Nanobody recognition of a GNAT family N-acetyltransferase

The target is a GNAT family N-acetyltransferase from Bacillaceae.

Target sequence: MELTIRYQVINRFPTSDEYVRLCSSVGWNNMNFSVAEKAIRQSIYATVVSYGDEIIGMARIVGDGAMYFYIQDFVVHPLHQGKGVGKMLMNQLLSYLKEHAPTQAFIGLFATEAGSHLYKQFGFKPPGDMNGMFRLTPIES

Starting nanobody, numbered sequentially along the chain rather than by an antibody scheme: QVQLVESGGGLVQAGGSLRLSCAASGSTVSKTYTGWYRQAPGKQRELVAAIWKSGIAEYADSVKGRFTLSRDNAKNTVYLQMNSLKPEDTAVYYCNVVDKRSYWGQGTQVTVSS

This is the structural model for those sequences.
Amino acid sequence: MELTIRYQVINRFPTSDEYVRLCSSVGWNNMNFSVAEKAIRQSIYATVVSYGDEIIGMARIVGDGAMYFYIQDFVVHPLHQGKGVGKMLMNQLLSYLKEHAPTQAFIGLFATEAGSHLYKQFGFKPPGDMNGMFRLTPIES
Amino acid sequence: QVQLVESGGGLVQAGGSLRLSCAASGSTVSKTYTGWYRQAPGKQRELVAAIWKSGIAEYADSVKGRFTLSRDNAKNTVYLQMNSLKPEDTAVYYCNVVDKRSYWGQGTQVTVSS
């Protein structure tokens, strides 16, 4: 019989090693990890989920702390998916936003097909008559 | 510079066993996370087993009870013991070590005939 090990939400930033491990576990191997420490420190908020001594989930919020709050790097380790961890992360992020975001602040994210179901459950809407668009550096003239 | 070399793949009858090895250099397996992934033709790469920095091993449901991870710190190697193999286990198997960066081996083919 396995001892009862609980998922715990922890109100802290991931370390760079935790960040790279979680991103790699879900196939995000093309990210520029050389700037991860700076990126993490520039987050408005971040949270992790532990299982025993191991960090198996994370999410962070980036933006200006006033008008724009973007959820980024929302990751659950594959061997812990389908076990409610994503809802735990989302609840923690929204709890933070309820307490700290000014009225009418924009909360945004890019959703994968697989993740959009969860985000809709928490009140996120597709953009209607707007589109999300992205581009990567470097900028070529 | 971290390098990973997988070995131990091959052809085996259903019900048989294989032991895969992931030998590391430039990184210490006893202090790092190692994940074993597999990719069958036309399918996405999937994580089948991981051994955490602490030494705790975890497994996907599809292999739990049949696959066992272990580390040999003296040889700086992680092993994946695969027992009771099924045709569905046929895939290229890759080890992944995360040590400040994400490193992958070249892959080793496992083929399980019915």

All structures and outcomes below are computed rather than measured, and real binding may differ.

1. The first candidate carries S54Y in the binder's CDR2, where the serine hydrogen-bonds to target E54. The edit is predicted to diminish binding, so the starting design remains the reference for comparison. The candidate has no reliably modelled position on the target. A likely reason is that tyrosine, although it keeps a hydroxyl, holds it too far from the backbone to meet the same carboxylate.

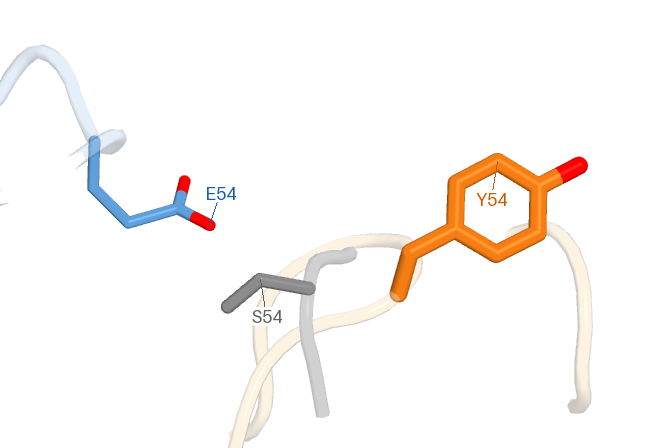
The S54Y edit beside target E54, with the old side chain in gray, the new one in orange and the target in blue. Dashes in these pictures mark polar contacts in a single prediction; the description keeps to bonds found in a majority of the models.

2. K100V and S102K are made together in CDR3. Binder K100 only grazes target D17 and V20, whereas S102 hydrogen-bonds to target S24 and N29. Predicted affinity falls, and neither edit is kept. The resulting complex is too uncertain for its contacts to be read. Losing the serine's hydrogen bonds is a plausible cause, but the effects of the two edits cannot be separated.

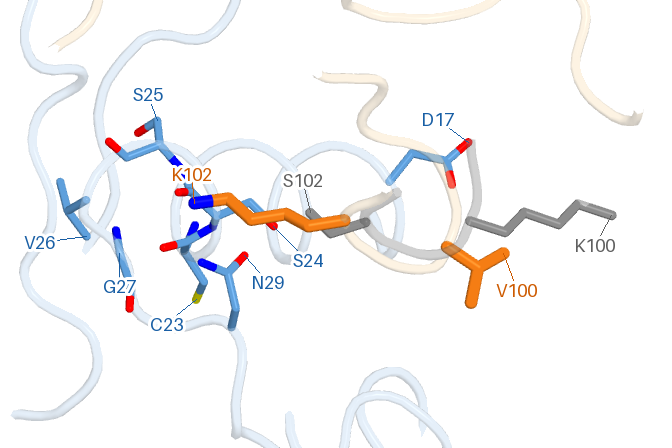
K100V and S102K overlaid on the reference's pose, with target D17, C23 through G27, and N29.

3. K100D and R101N replace neighbouring basic residues in CDR3. The lysine lies at the fringe of target D17 and V20, and the arginine just reaches V20. This candidate outperforms the reference in silico and takes its place. Both new residues lightly touch target V20 and F33. Elsewhere, binder K53 gains a salt bridge to target D17, while binder S102 loses its hydrogen bond to target N29. Shorter side chains and less positive charge may let the loop settle more comfortably, though neither edit can be credited alone.

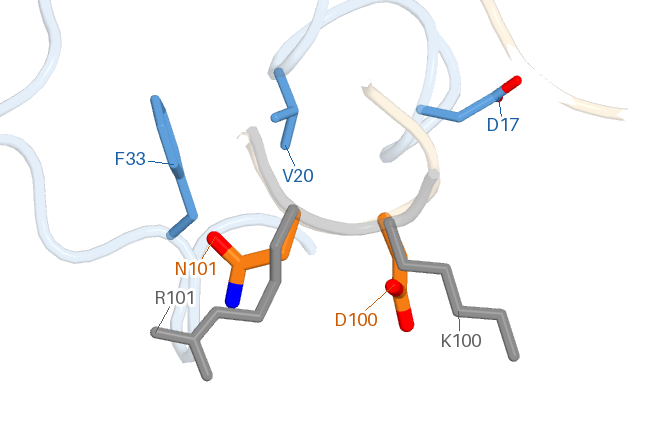
K100D and R101N with target D17, V20 and F33.

4. S102R changes a CDR3 serine that, in the new reference, hydrogen-bonds to target S24 and rests against F33. Computed binding goes down sharply, and the serine stays. No dependable arrangement of the two proteins emerges. Arginine probably needs more room than this site offers and cannot reproduce the short reach of a hydroxyl, a reading consistent with the earlier candidate that had lysine here.

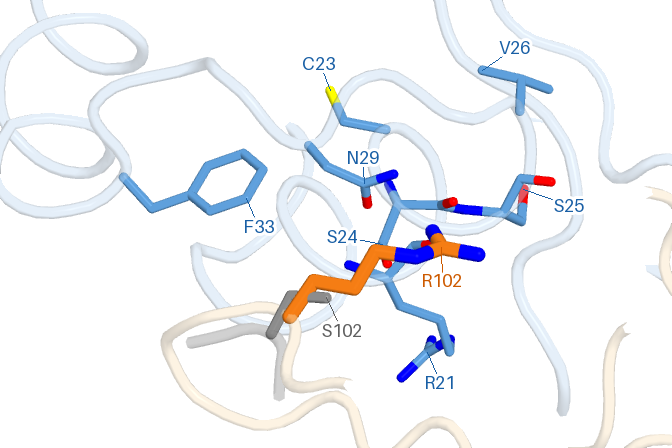
S102R overlaid on the reference's pose, with target R21, C23 through V26, N29 and F33.

5. Y33Q alters CDR1, where the tyrosine lies against target R21 and H77 and also hydrogen-bonds to that histidine. The predicted effect is strongly negative, and the edit is dropped. The binder can no longer be placed with confidence. Glutamine can form hydrogen bonds, but it lacks the broad, rigid face that suits an arginine or histidine neighbour, so polarity alone seems insufficient.

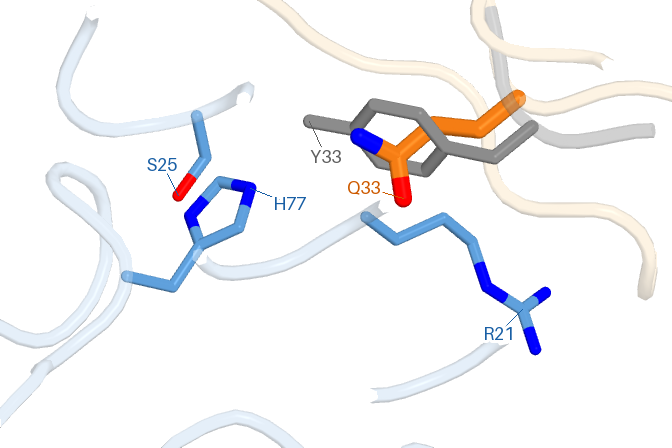
Y33Q with target R21, S25 and H77.

6. Y33L puts an aliphatic side chain in place of the same tyrosine, next to target R21 and H77. This candidate underperforms in silico by a wide margin and is set aside. Its contacts remain unresolved. Leucine supplies hydrophobic bulk with neither a flat ring nor a hydroxyl, which suggests that the site asks for more than a greasy surface.

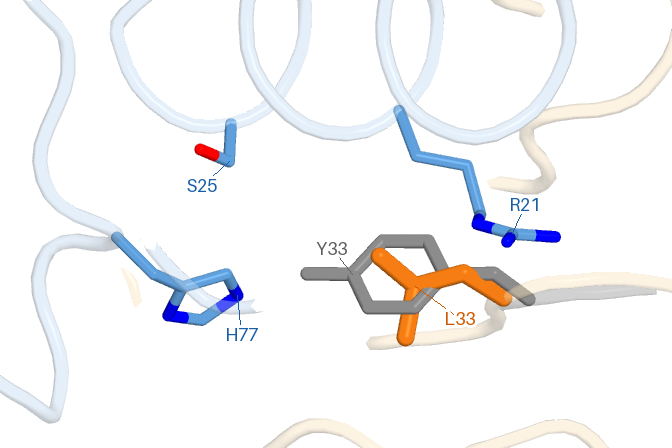
Y33L beside target R21, S25 and H77.

7. Y33F keeps the ring that meets target R21 and H77 and removes only the hydroxyl. Predicted affinity falls steeply, so the reference is unchanged. Even this conservative edit yields no trustworthy model of the complex. Because the difference is a single oxygen atom, the result points to the hydroxyl, and probably its hydrogen bond to target H77, as a key part of the interface.

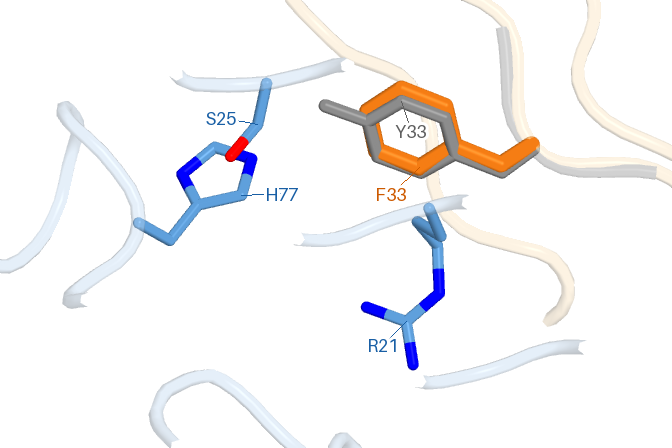
Y33F shown with target R21, S25 and H77.

8. Y33G removes the whole side chain that engages target R21 and H77. The edit is predicted to diminish binding greatly and is not carried forward. No clear binding geometry remains. Glycine presumably gives up both the packing and the hydrogen bond, and it may also loosen the CDR1 backbone.

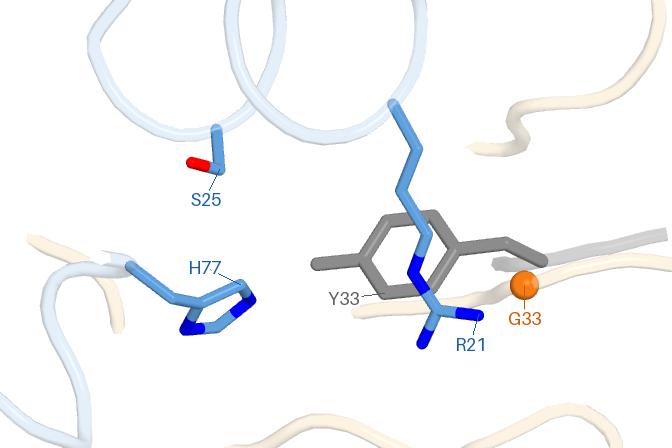
The site of Y33G, with target R21, S25 and H77.

9. K53P replaces the CDR2 lysine that forms a salt bridge with target D17. Computed binding goes up, and the proline joins D100 and N101 in the reference. The salt bridge is gone, and the proline ring instead sits against target R21. Exposed salt bridges often contribute little because water competes for both charges. Here, compact packing and a stiffer loop may be worth more than the ion pair.

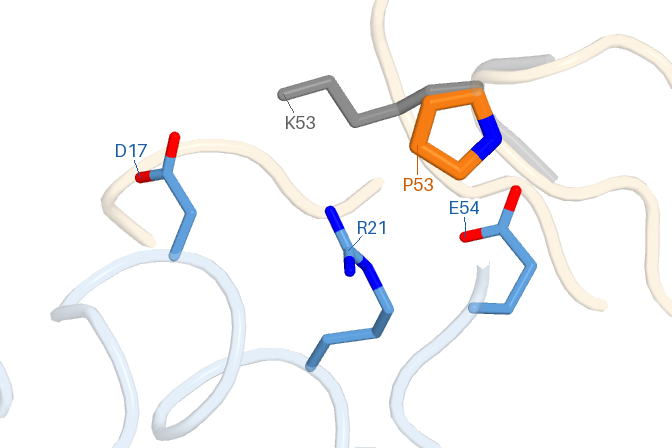
K53P with target D17, R21 and E54.

10. D100I exchanges a CDR3 aspartate that makes only glancing contact with target D17, V20 and F33. The predicted effect is negative, and the aspartate is retained. The isoleucine leans on target S16, so a closer contact appears without any benefit. A hydrophobic side chain may be poorly matched to this polar edge of the site, where aspartate could stay hydrated.

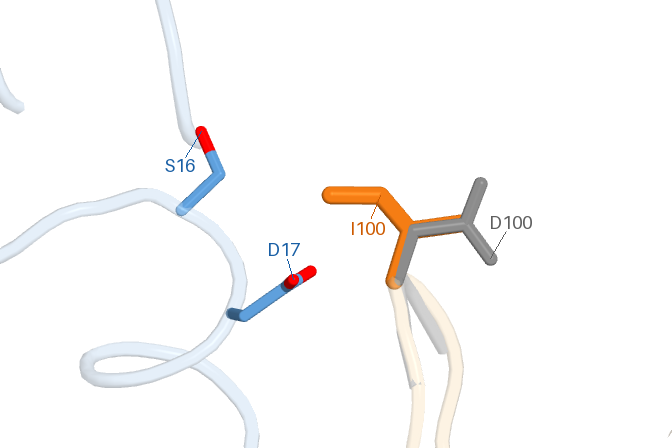
D100I with target S16 and D17.

11. T28D introduces a negative charge in CDR1, at a threonine with no persistent contact to the target. Predicted affinity is essentially unchanged, and the reference keeps its threonine. The aspartate finds no lasting partner either. The position probably lies outside the interface, where a swap between small polar residues matters little.

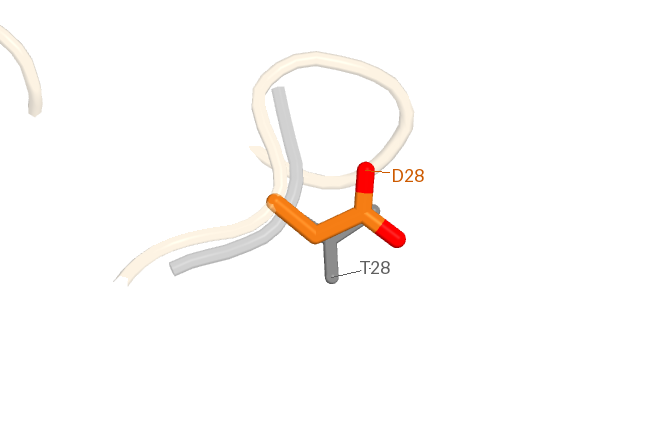
T28D, with no target residue near enough to be drawn.

12. A50V enlarges a CDR2 alanine that just brushes target H77 and L79. The edit is predicted to boost binding, and this candidate becomes the reference. The valine still touches those residues only lightly. Meanwhile, hydrogen bonds are lost between binder Y37 and the backbone of target S25, and between binder N96 and target S24. The contacts do not explain the gain, although valine might fill space better or steady its own strand.

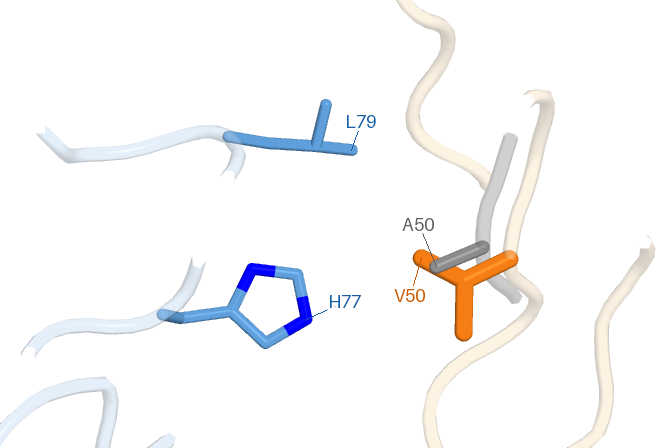
A50V with target H77 and L79.

13. D99N neutralizes a CDR3 aspartate at the margin of target D17 and V20. Computed binding holds about level, and the edit is not adopted. Asparagine makes the same faint contacts. Removing a negative charge near target D17 might be expected to relieve repulsion, but the groups appear too distant or too well solvated for that to count.

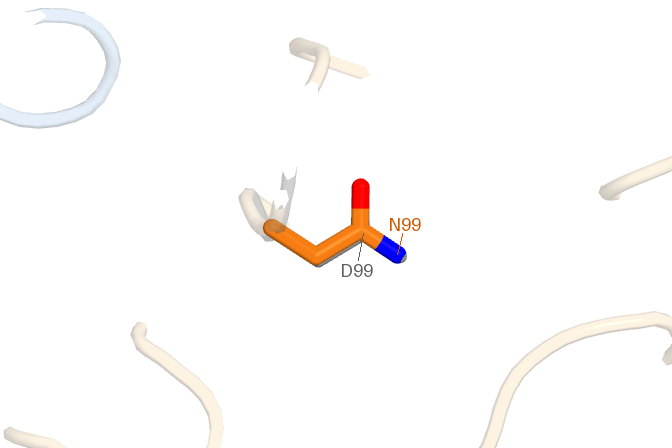
D99N, with no target residue within drawing range.

14. D100Y places an aromatic ring where the binder's aspartate skims target D17, V20 and F33. The candidate underperforms in silico, leaving the reference as it is. Tyrosine lies against target S16 and D17. As with isoleucine, added contact around S16 brings no advantage, perhaps because covering these polar target groups costs more in lost hydration than the packing returns.

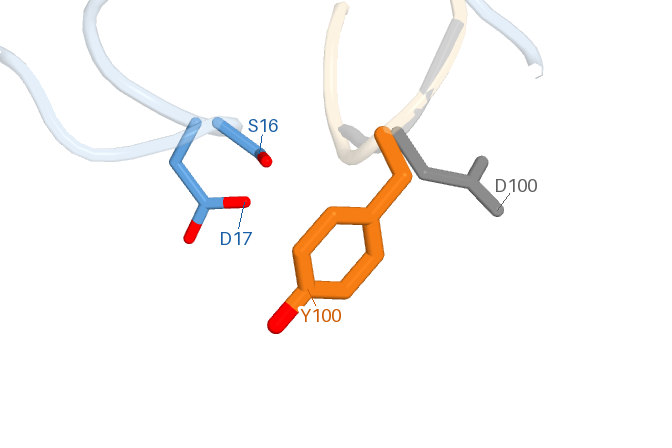
D100Y with target S16 and D17.

15. Y33T substitutes a short, hydroxyl-bearing residue for the CDR1 tyrosine that contacts target R21 and hydrogen-bonds to H77. Predicted affinity falls far below that of the reference, and tyrosine is kept. The binder's placement is again uncertain. Threonine's hydroxyl probably sits too near the backbone to reach the histidine. Taken with the other substitutions here, this suggests that the site needs both the hydroxyl and the ring that positions it.

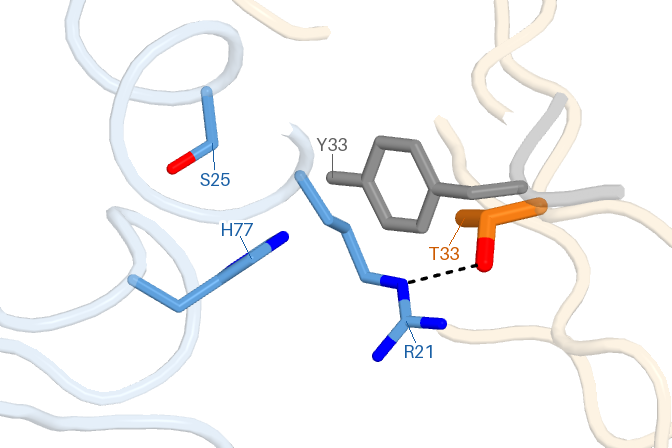
Y33T with target R21, S25 and H77.

The best design overall is candidate 12, which carries A50V, K53P, K100D and R101N. It far outperforms the starting nanobody in silico, although its interface is predicted with only moderate confidence.

Final sequence: QVQLVESGGGLVQAGGSLRLSCAASGSTVSKTYTGWYRQAPGKQRELVAVIWPSGIAEYADSVKGRFTLSRDNAKNTVYLQMNSLKPEDTAVYYCNVVDDNSYWGQGTQVTVSS

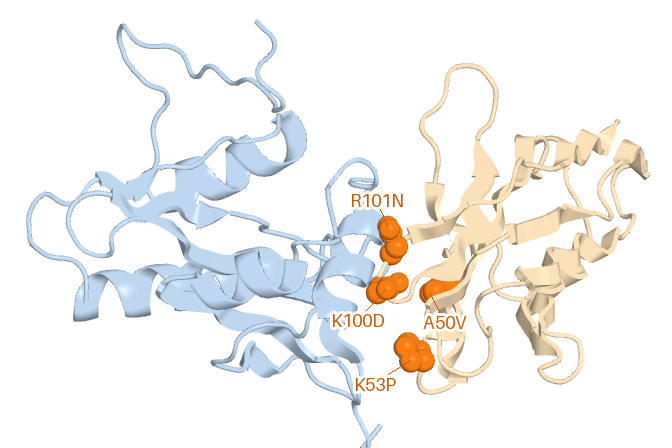
The whole final complex, with the target in pale blue, the binder in pale orange and the side chains that differ from the start as orange spheres.

The predictions favor a binder built around target R21 and H77. Binder Y33 meets both and hydrogen-bonds to the histidine, and none of the replacements tried, even phenylalanine, can stand in for it. In CDR2, proline is preferred to lysine at 53, where it rests on target R21, and valine to alanine at 50. Small hydroxyl side chains suit binder positions 54 and 102: in the final model, S54 hydrogen-bonds to target E54, and S102 to target S24 and N29. In CDR3, the polar pair D100 and N101 is favored over the original basic pair, with N101 ending up against target F33.

The rest of the modelled interface is untested by edits. Binder W52 spans target E54, I56 and H77, binder V98 covers target V20 and R21, and binder E58 hydrogen-bonds to target H80. From the binder's framework, L47 makes hydrophobic contact with target P78 and L79, and W104 both touches and hydrogen-bonds to target N29.

The predictions argue against replacing binder Y33, putting long or bulky side chains at 54 or 102, and placing large hydrophobic or aromatic residues at 100. The charge changes tried at 28 and 99 offer no predicted gain. Overall, they favor a well-placed tyrosine, short hydrogen-bonding side chains and compact packing over simply adding contact area.